# Mutations at the interface of an antibody Fv with a DUF1876 protein

The target is a DUF1876 domain-containing protein from Acidobacteriota.

Target sequence: MQTQLKKQFAPIANDEKRIDVSIENGQAVIKMATWTDGLGWNTQKTIALEAELVEDLHRALASARVRLRSAEIGEAVDGSARILGFPSSS

Starting Fv, numbered sequentially along each chain: VH: QVQLQQWGAGLLKPSETLSLTCGVYGESLSRSFWSWVRQPPGKRLEWIGEINRRGSTNYHPSLKSRVTISLDMSKNQFSLNLTSVTAADTAVYFCARLSPSNLKGLAPWGQGTLVTVSS VL: DIQMTQSPSFVSASVGDRVTITCRASQGITMYLAWYQQKPGKAPKLVIYAASSLASGVPSRFSGSGSGTEFTLTISSLQPEDFATYYCQHFYQRPSFGQGTKLEIK

A model of the two together, with the target as the first chain:
Amino acid sequence: MQTQLKKQFAPIANDEKRIDVSIENGQAVIKMATWTDGLGWNTQKTIALEAELVEDLHRALASARVRLRSAEIGEAVDGSARILGFPSSS
Amino acid sequence: QVQLQQWGAGLLKPSETLSLTCGVYGESLSRSFWSWVRQPPGKRLEWIGEINRRGSTNYHPSLKSRVTISLDMSKNQFSLNLTSVTAADTAVYFCARLSPSNLKGLAPWGQGTLVTVSS
Amino acid sequence: DIQMTQSPSFVSASVGDRVTITCRASQGITMYLAWYQQKPGKAPKLVIYAASSLASGVPSRFSGSGSGTEFTLTISSLQPEDFATYYCQHFYQRPSFGQGTKLEIK
Repeated sequence: MQTQLKKQFAPIANDEKRIDVSIENGQAVIKMATWTDGLGWNTQKTIALEAELVEDLHRALASARVRLRSAEIGEAVDGSARILGFPSSS
Repeated sequence: QVQLQQWGAGLLKPSETLSLTCGVYGESLSRSFWSWVRQPPGKRLEWIGEINRRGSTNYHPSLKSRVTISLDMSKNQFSLNLTSVTAADTAVYFCARLSPSNLKGLAPWGQGTLVTVSS
Repeated sequence: DIQMTQSPSFVSASVGDRVTITCRASQGITMYLAWYQQKPGKAPKLVIYAASSLASGVPSRFSGSGSGTEFTLTISSLQPEDFATYYCQHFYQRPSFGQGTKLEIK
């Protein structure tokens, strides 16, 4: 019963961006908001994705996460020879 | 651990400017958003406005033309100015902290300042 | 702007009772909702944030639930110190408060 599948996940946010993810009408709905002077938080984009696209996006994001971590580690070791842990945030 | 203490004049005449200051202790202003809220006697809480750590503001539409919220990073204080006051601005005024990255509500709050505008 | 409506406006209850207060948003606010407790002459105190997360130092008899447009605050067994006025507030967009719910001793 597709109309009964609704889920709101915990928000992802920093002080400049908010990302809200939900399941609505059989799709993953992603909303991105930014802080706008005079308005505060304001939704900029809404994307609705079928499950097939969610799977592909997940793989792309997993690859991006690895590359972003490698860049952080590369910068952190430029002044010393040490091993740093990866950030735990997704 | 973070504490907010507020001060300013509590008795005003019509057309004067309300000016309140909130001192922040135990945290830098740069780590949070900062808000002012008021409560007219016997009435609901009313959000006035907020300022982020970059100085960008967002105000209640009914107050926007008269309100200014400012940061003073050197004193670790933020302030509220409300111009051209009337008896309708009589309320207890509170400052409060909001951490946007943690999605926490307003905490802590200042002790409150009763501002009375004489008729 | 998003309007917040609380119900009921008043609750009369006894120590030990279970109390539920409802807050409705005029449009979806996801989970950007907080609950506050205010006693006369005092500043509000944060009880629940992010719709369901318990604030530091708040007793576990307080709980929050909901997302989207419908939210509840529940006190599972009232204590004498719980008699106060309760406000919901959203911060999804320009923040606003509900009108409050006064919880009184029966």

All structures and binding effects described here, however plausible, are computed rather than measured.

## The loops facing target Asp15 and Asp20

Trial 1 combines heavy-chain S101P with light-chain Y32W and F91Y. Ser101 contacts target Asn14, Tyr32 lies against target Pro11, Arg18 and Asp20, and the Phe91 backbone hydrogen-bonds to target Arg18. The variant is predicted to bind more avidly than the starting design and becomes the reference. Trp32 and Tyr91 keep these contacts, Pro101 only grazes the target, and light-chain Thr30 gains a hydrogen bond to target Asp20. The larger indole may fit better, although no mutation is tested alone.

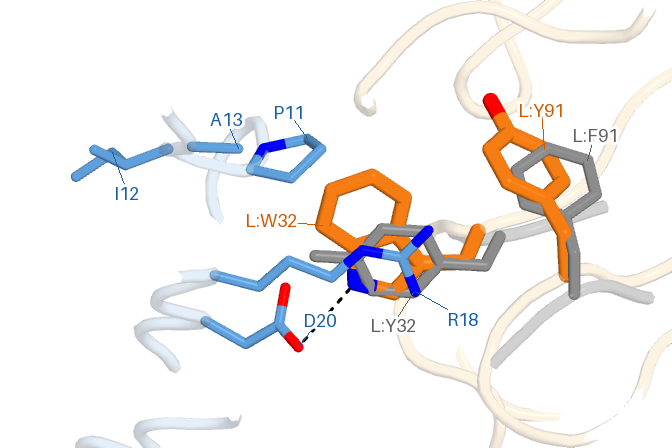
Light-chain Y32W and F91Y beside target Pro11, Arg18 and Asp20, with old side chains gray, new ones orange and target residues blue. Dashes in these pictures mark polar contacts in a single prediction; only those that persist from model to model count as bonds in the text.

Trial 2 introduces heavy-chain E50D, S56A and L103Q. Glu50 contacts target Trp35, Ser56 hydrogen-bonds to target Trp35 and Asp37, and Leu103 touches target Pro11. Predicted affinity stays about the same, and the reference is kept. Asp50 still meets Trp35, Ala56 rests against Asp37, and Gln103 shifts to target Ala13. The serine's hydrogen bonds appear dispensable.

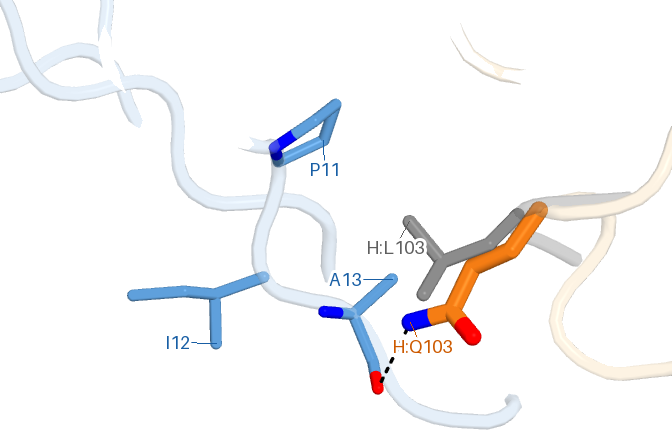
Heavy-chain L103Q beside target Pro11, Ile12 and Ala13.

Trial 3 makes heavy-chain R53H and S56G, replacing a salt bridge partner of target Asp15 and the same serine. The pair is predicted to benefit binding and is carried forward. His53 only brushes Asp15, and Gly56 scarcely reaches target Trp35 and Asp37. These lighter contacts do not explain the gain, though glycine may relax the loop's turn.

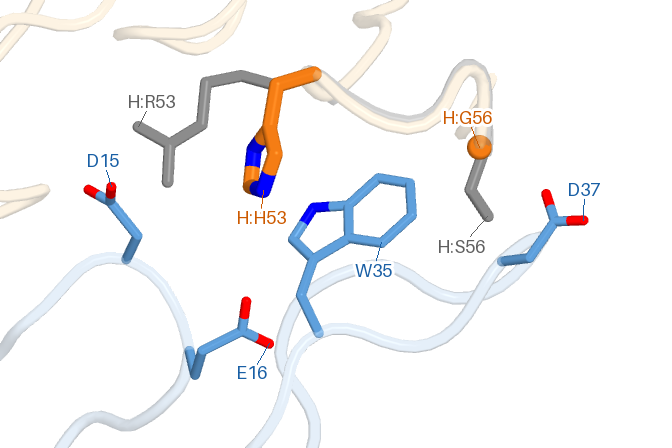
Heavy-chain R53H and S56G with target Asp15, Trp35 and Asp37.

Trial 4 joins heavy-chain R31Y and N102T, at residues that graze target Asp15 and Ala13, with light-chain T30V, at the threonine bonded to target Asp20. The variant is expected to bind far less avidly than the reference. Neither new heavy-chain residue makes steady contact. Val30 still touches target Gln8 and Asp20 but lacks a hydroxyl, suggesting that shape alone is insufficient beside this carboxylate.

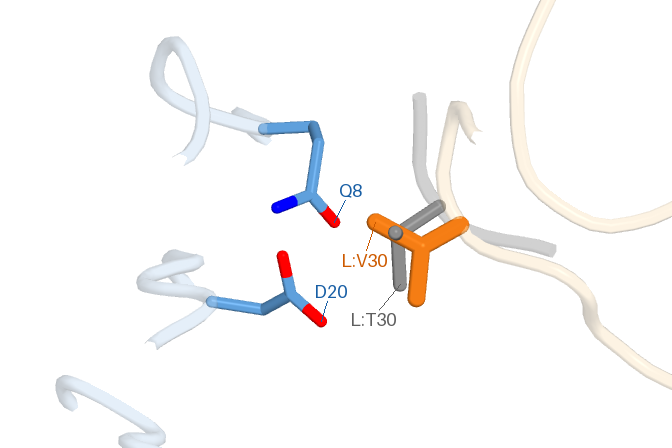
Light-chain T30V with target Gln8 and Asp20.

Trial 5 tests heavy-chain P101S and N102S, both at the edge of target Ala13, with light-chain W32Y over target Pro11, Arg18 and Asp20. Predicted affinity goes down. Ser102 adds hydrogen bonds to target Arg18 and Trp41, and Tyr32 keeps the indole's partners. However, light-chain Thr30 loses its Asp20 bond and light-chain Ala50 leaves Pro11, so the smaller ring may support its neighbors less well.

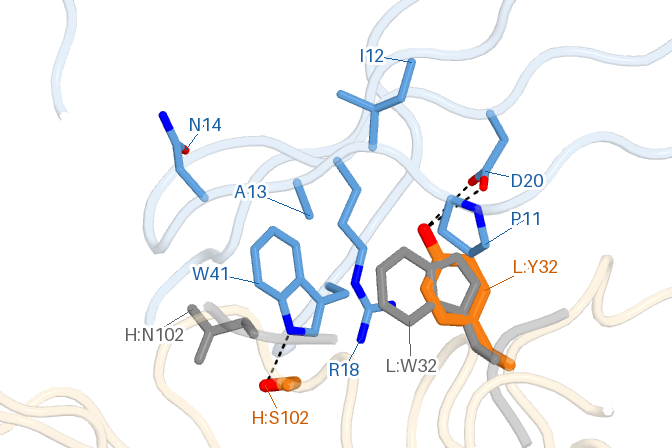
Light-chain W32Y and heavy-chain N102S with target Pro11, Arg18, Asp20 and Trp41.

Trial 6 combines heavy-chain G56I and P101S, at positions with only glancing contact, and light-chain M31G, where methionine lies against target Gln8 and Pro11. The set is predicted to be strongly detrimental to binding. No reliable pose emerges, so crowding at position 56 and lost methionine packing remain conjectures.

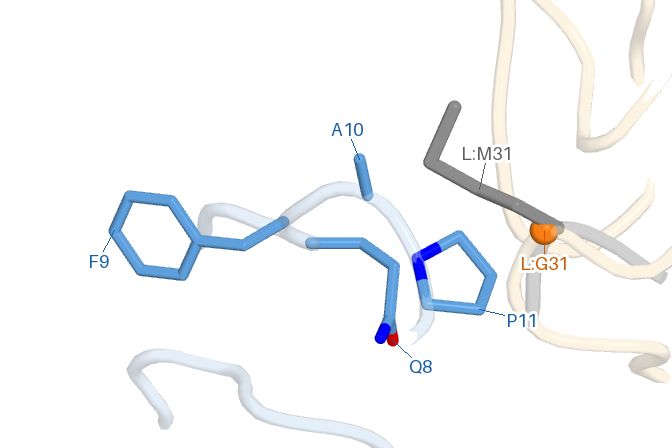
Light-chain M31G beside target Gln8 through Pro11.

## The surface around target Trp35

Trial 7 makes heavy-chain N58L with light-chain Y91A and Q93F. Asn58 covers target Trp35, Leu39 and Gly40, Tyr91 bonds to target Arg18 through its backbone, and Gln93 grazes target Trp41. The variant is predicted to bind far less avidly than the reference. The new residues preserve these contacts, but heavy-chain Glu50 loses a hydrogen bond to Trp35 and heavy-chain Asn52 loses contact with it. Disturbance around that indole may be responsible.

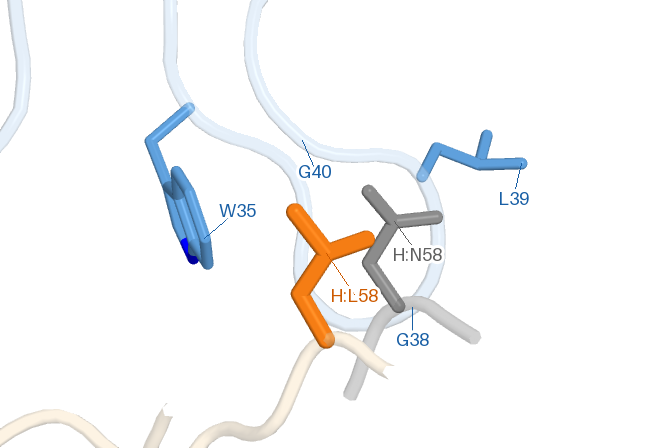
Heavy-chain N58L with target Trp35, Gly38, Leu39 and Gly40.

Trial 8 introduces heavy-chain F33V and E50L. Phe33 touches target Trp35 and Trp41, while Glu50 hydrogen-bonds to Trp35. Predicted affinity falls. Val33 reaches only Trp41, and Leu50 touches Trp35 without bonding to it. This tryptophan seems to favor an aromatic neighbor and an acceptor for its ring NH.

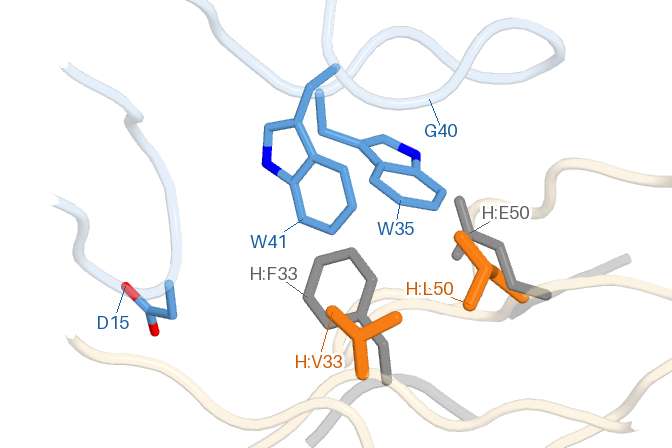
Heavy-chain F33V and E50L with target Trp35 and Trp41.

Trial 9 pairs heavy-chain E50T, at that acceptor, with light-chain Y92H and Q93N. The Tyr92 backbone bonds to target Arg18, and Gln93 skims target Trp41. These mutations are predicted to harm binding severely. His92 keeps the backbone bond, but Thr50 makes no hydrogen bond to target Trp35, and heavy-chain Thr57 loses its backbone bond to target Asp37. Threonine may be too short to replace glutamate here.

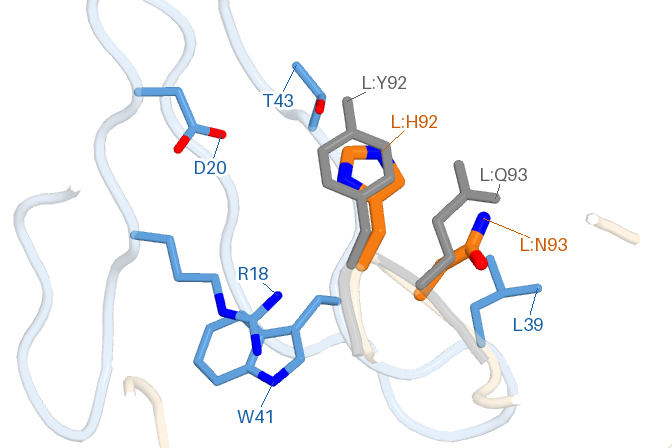
Light-chain Y92H and Q93N with target Arg18, Leu39 and Trp41.

Trial 10 applies heavy-chain E50Q and N58S to two partners of target Trp35, and light-chain T30E to a partner of target Gln8 and Asp20. The variant is expected to bind much less avidly than the reference. Its placement is too uncertain to assign contacts, although a glutamate near Asp20 could be repelled.

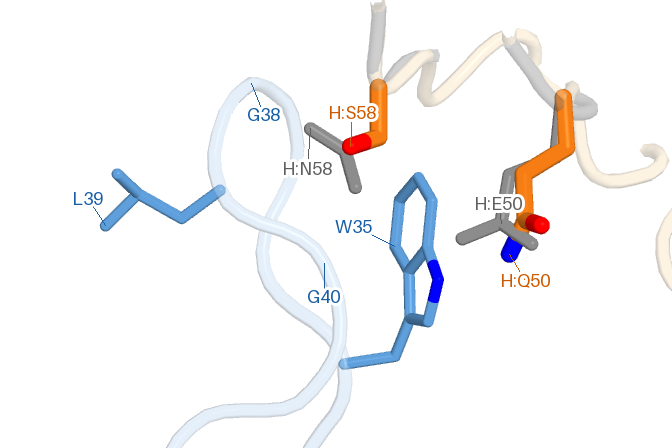
Heavy-chain N58S and E50Q, superimposed on the reference pose, with target Trp35, Leu39 and Gly40.

## CDR-H3 and its neighbors

Trial 11 makes heavy-chain L98Y, S99N and N102S. Leu98 and Ser99 have no steady target contact, and Asn102 just reaches target Ala13. Predicted affinity goes up, and this variant becomes the reference. Tyr98 hydrogen-bonds to target Arg18 and lies against target Trp41, while Asn99 and Ser102 make no lasting contact. Heavy-chain Pro100 also gains Trp41, and heavy-chain Pro101 settles against target Asn14 and Asp15. Tyrosine plausibly contributes by offering both a ring and a polar tip.

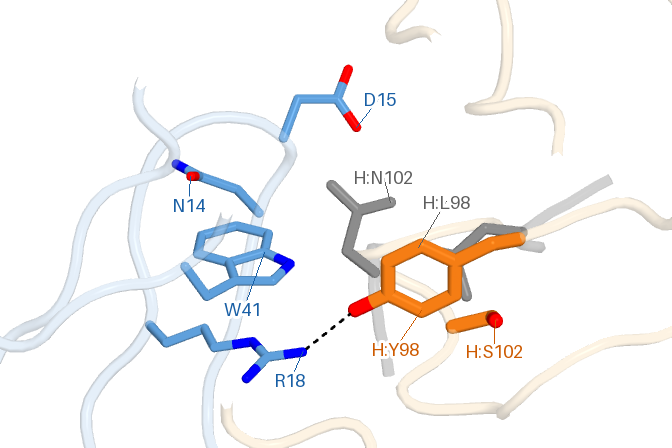
Heavy-chain L98Y and N102S with target Asn14, Asp15, Arg18 and Trp41.

Trial 12 combines heavy-chain F33L, at a contact with target Trp35, and light-chain R94F, at a residue without a steady target partner. The pair is predicted to be highly detrimental to binding. Leu33 still touches Trp35 and Phe94 finds no partner, while heavy-chain His53 and Pro101 lose target Asp15. An indirect effect on loop positioning is possible.

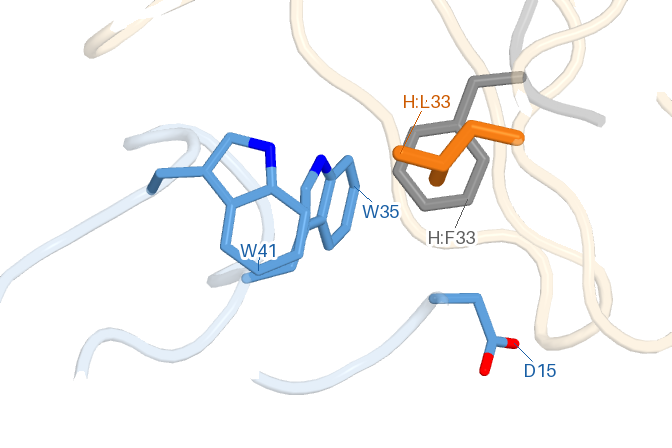
Heavy-chain F33L with target Asp15, Trp35 and Trp41.

Trial 13 introduces heavy-chain P100Q, P101D and L103A. The prolines together cover target Asn14, Asp15 and Trp41, and Leu103 spans target Pro11 to Ala13. The variant is predicted to bind far less avidly than the reference. Gln100 and Asp101 merely skim the target, and Ala103 retains only Pro11. Reduced packing, a looser loop and negative charge near Asp15 may all contribute.

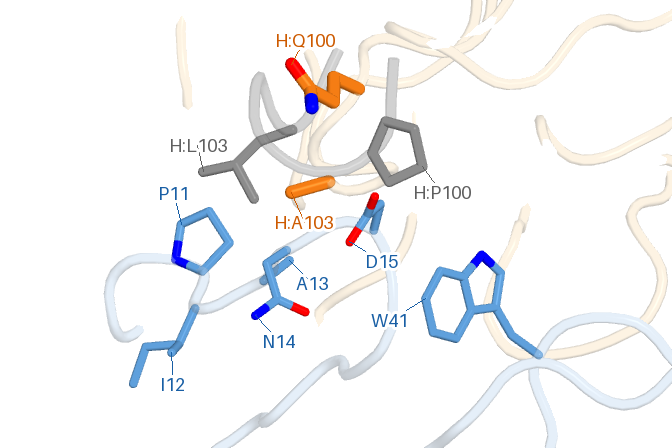
Heavy-chain L103A and P100Q with target Pro11 through Asp15 and Trp41.

## The strand bearing target Arg18 and Asp20

Trial 14 tests heavy-chain Y98F and A107D with light-chain W32Y. Tyr98 engages target Arg18 and Trp41, Ala107 has no steady contact, and Trp32 covers target Pro11, Arg18 and Asp20. Predicted affinity declines. Phe98 hardly reaches either partner, suggesting that the hydroxyl anchors the ring. Tyr32 keeps its contacts, but light-chain Thr30 again loses its Asp20 bond.

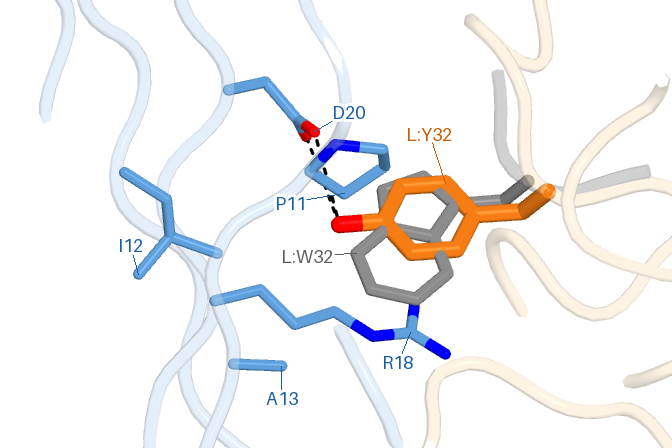
Light-chain W32Y with target Pro11, Arg18 and Asp20.

Trial 15 makes light-chain T30I, Y91S and Q93H, at residues that respectively bond to target Asp20, bond to target Arg18 and graze target Trp41. The set is predicted to be detrimental to binding. Ser91 keeps the backbone bond and His93 gains a bond to the Trp41 backbone. Ile30, like valine, cannot hydrogen-bond to Asp20, which may outweigh that addition.

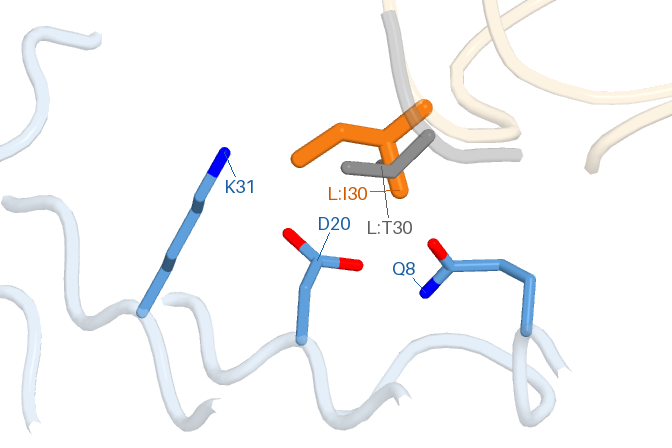
Light-chain T30I with target Gln8, Asp20 and Lys31.

Trial 16 introduces heavy-chain R54F and Y98L. Arg54 forms a salt bridge with target Glu16, and Tyr98 links target Arg18 and Trp41. The variant is expected to bind less avidly than the reference. Neither replacement holds a steady contact, so either loss could account for the result.

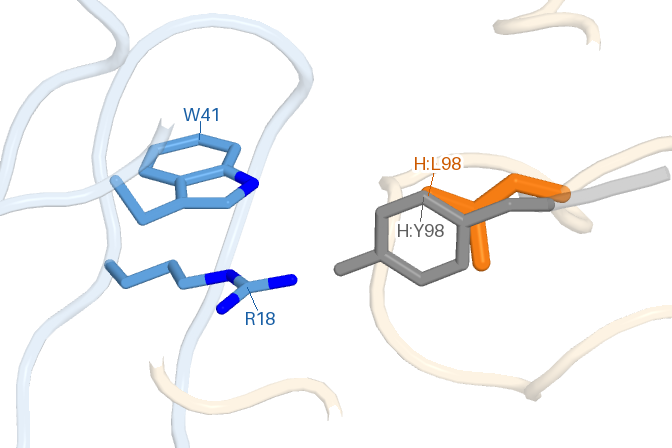
Heavy-chain Y98L with target Arg18 and Trp41.

Trial 17 combines heavy-chain P101S and A107D with light-chain W32Y. Pro101 rests on target Asn14 and Asp15, Ala107 lacks a target partner, and Trp32 covers target Pro11, Arg18 and Asp20. Predicted affinity drops. Ser101 adds a bond to the Asp15 backbone, but heavy-chain Pro100 and Leu103 lose target Trp41 and Ile12, respectively. The light-chain Thr30 bond disappears, as in every return to Tyr32, suggesting that tryptophan helps position it.

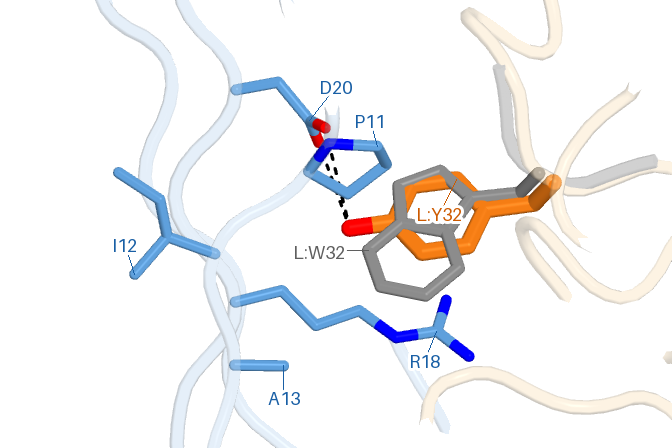
Light-chain W32Y beside target Pro11, Ile12, Arg18 and Asp20.

## The whole interface

The best design is that of trial 11, predicted to bind far better than the start, with a confidently modelled interface. It carries heavy-chain R53H, S56G, L98Y, S99N, S101P and N102S, and light-chain Y32W and F91Y.

Final sequence: VH: QVQLQQWGAGLLKPSETLSLTCGVYGESLSRSFWSWVRQPPGKRLEWIGEINHRGGTNYHPSLKSRVTISLDMSKNQFSLNLTSVTAADTAVYFCARYNPPSLKGLAPWGQGTLVTVSS VL: DIQMTQSPSFVSASVGDRVTITCRASQGITMWLAWYQQKPGKAPKLVIYAASSLASGVPSRFSGSGSGTEFTLTISSLQPEDFATYYCQHYYQRPSFGQGTKLEIK

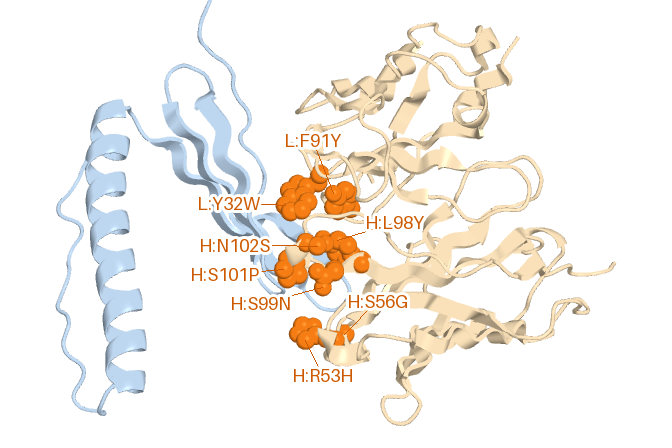
The final complex, with the target pale blue, the binder pale orange and side chains that differ from the start as orange spheres.

Because every trial changes several residues, individual preferences are inferences. The predictions favor aromatic packing paired with well-placed hydrogen bonds: heavy-chain Tyr98 against target Arg18 and Trp41, light-chain Trp32 and Thr30 at target Asp20, and heavy-chain Phe33, Glu50 and Asn58 around target Trp35. Along the target loop from Pro11 to Glu16, they favor heavy-chain prolines at 100 and 101 and retention of heavy-chain Arg54. Heavy-chain position 103 appears to suit a side chain of leucine or glutamine size, and position 56 a small one.

The predictions disfavor nonpolar or acidic residues at light-chain 30, aliphatic replacements for the interface aromatics, and new hydrogen bonds gained at the expense of established contacts.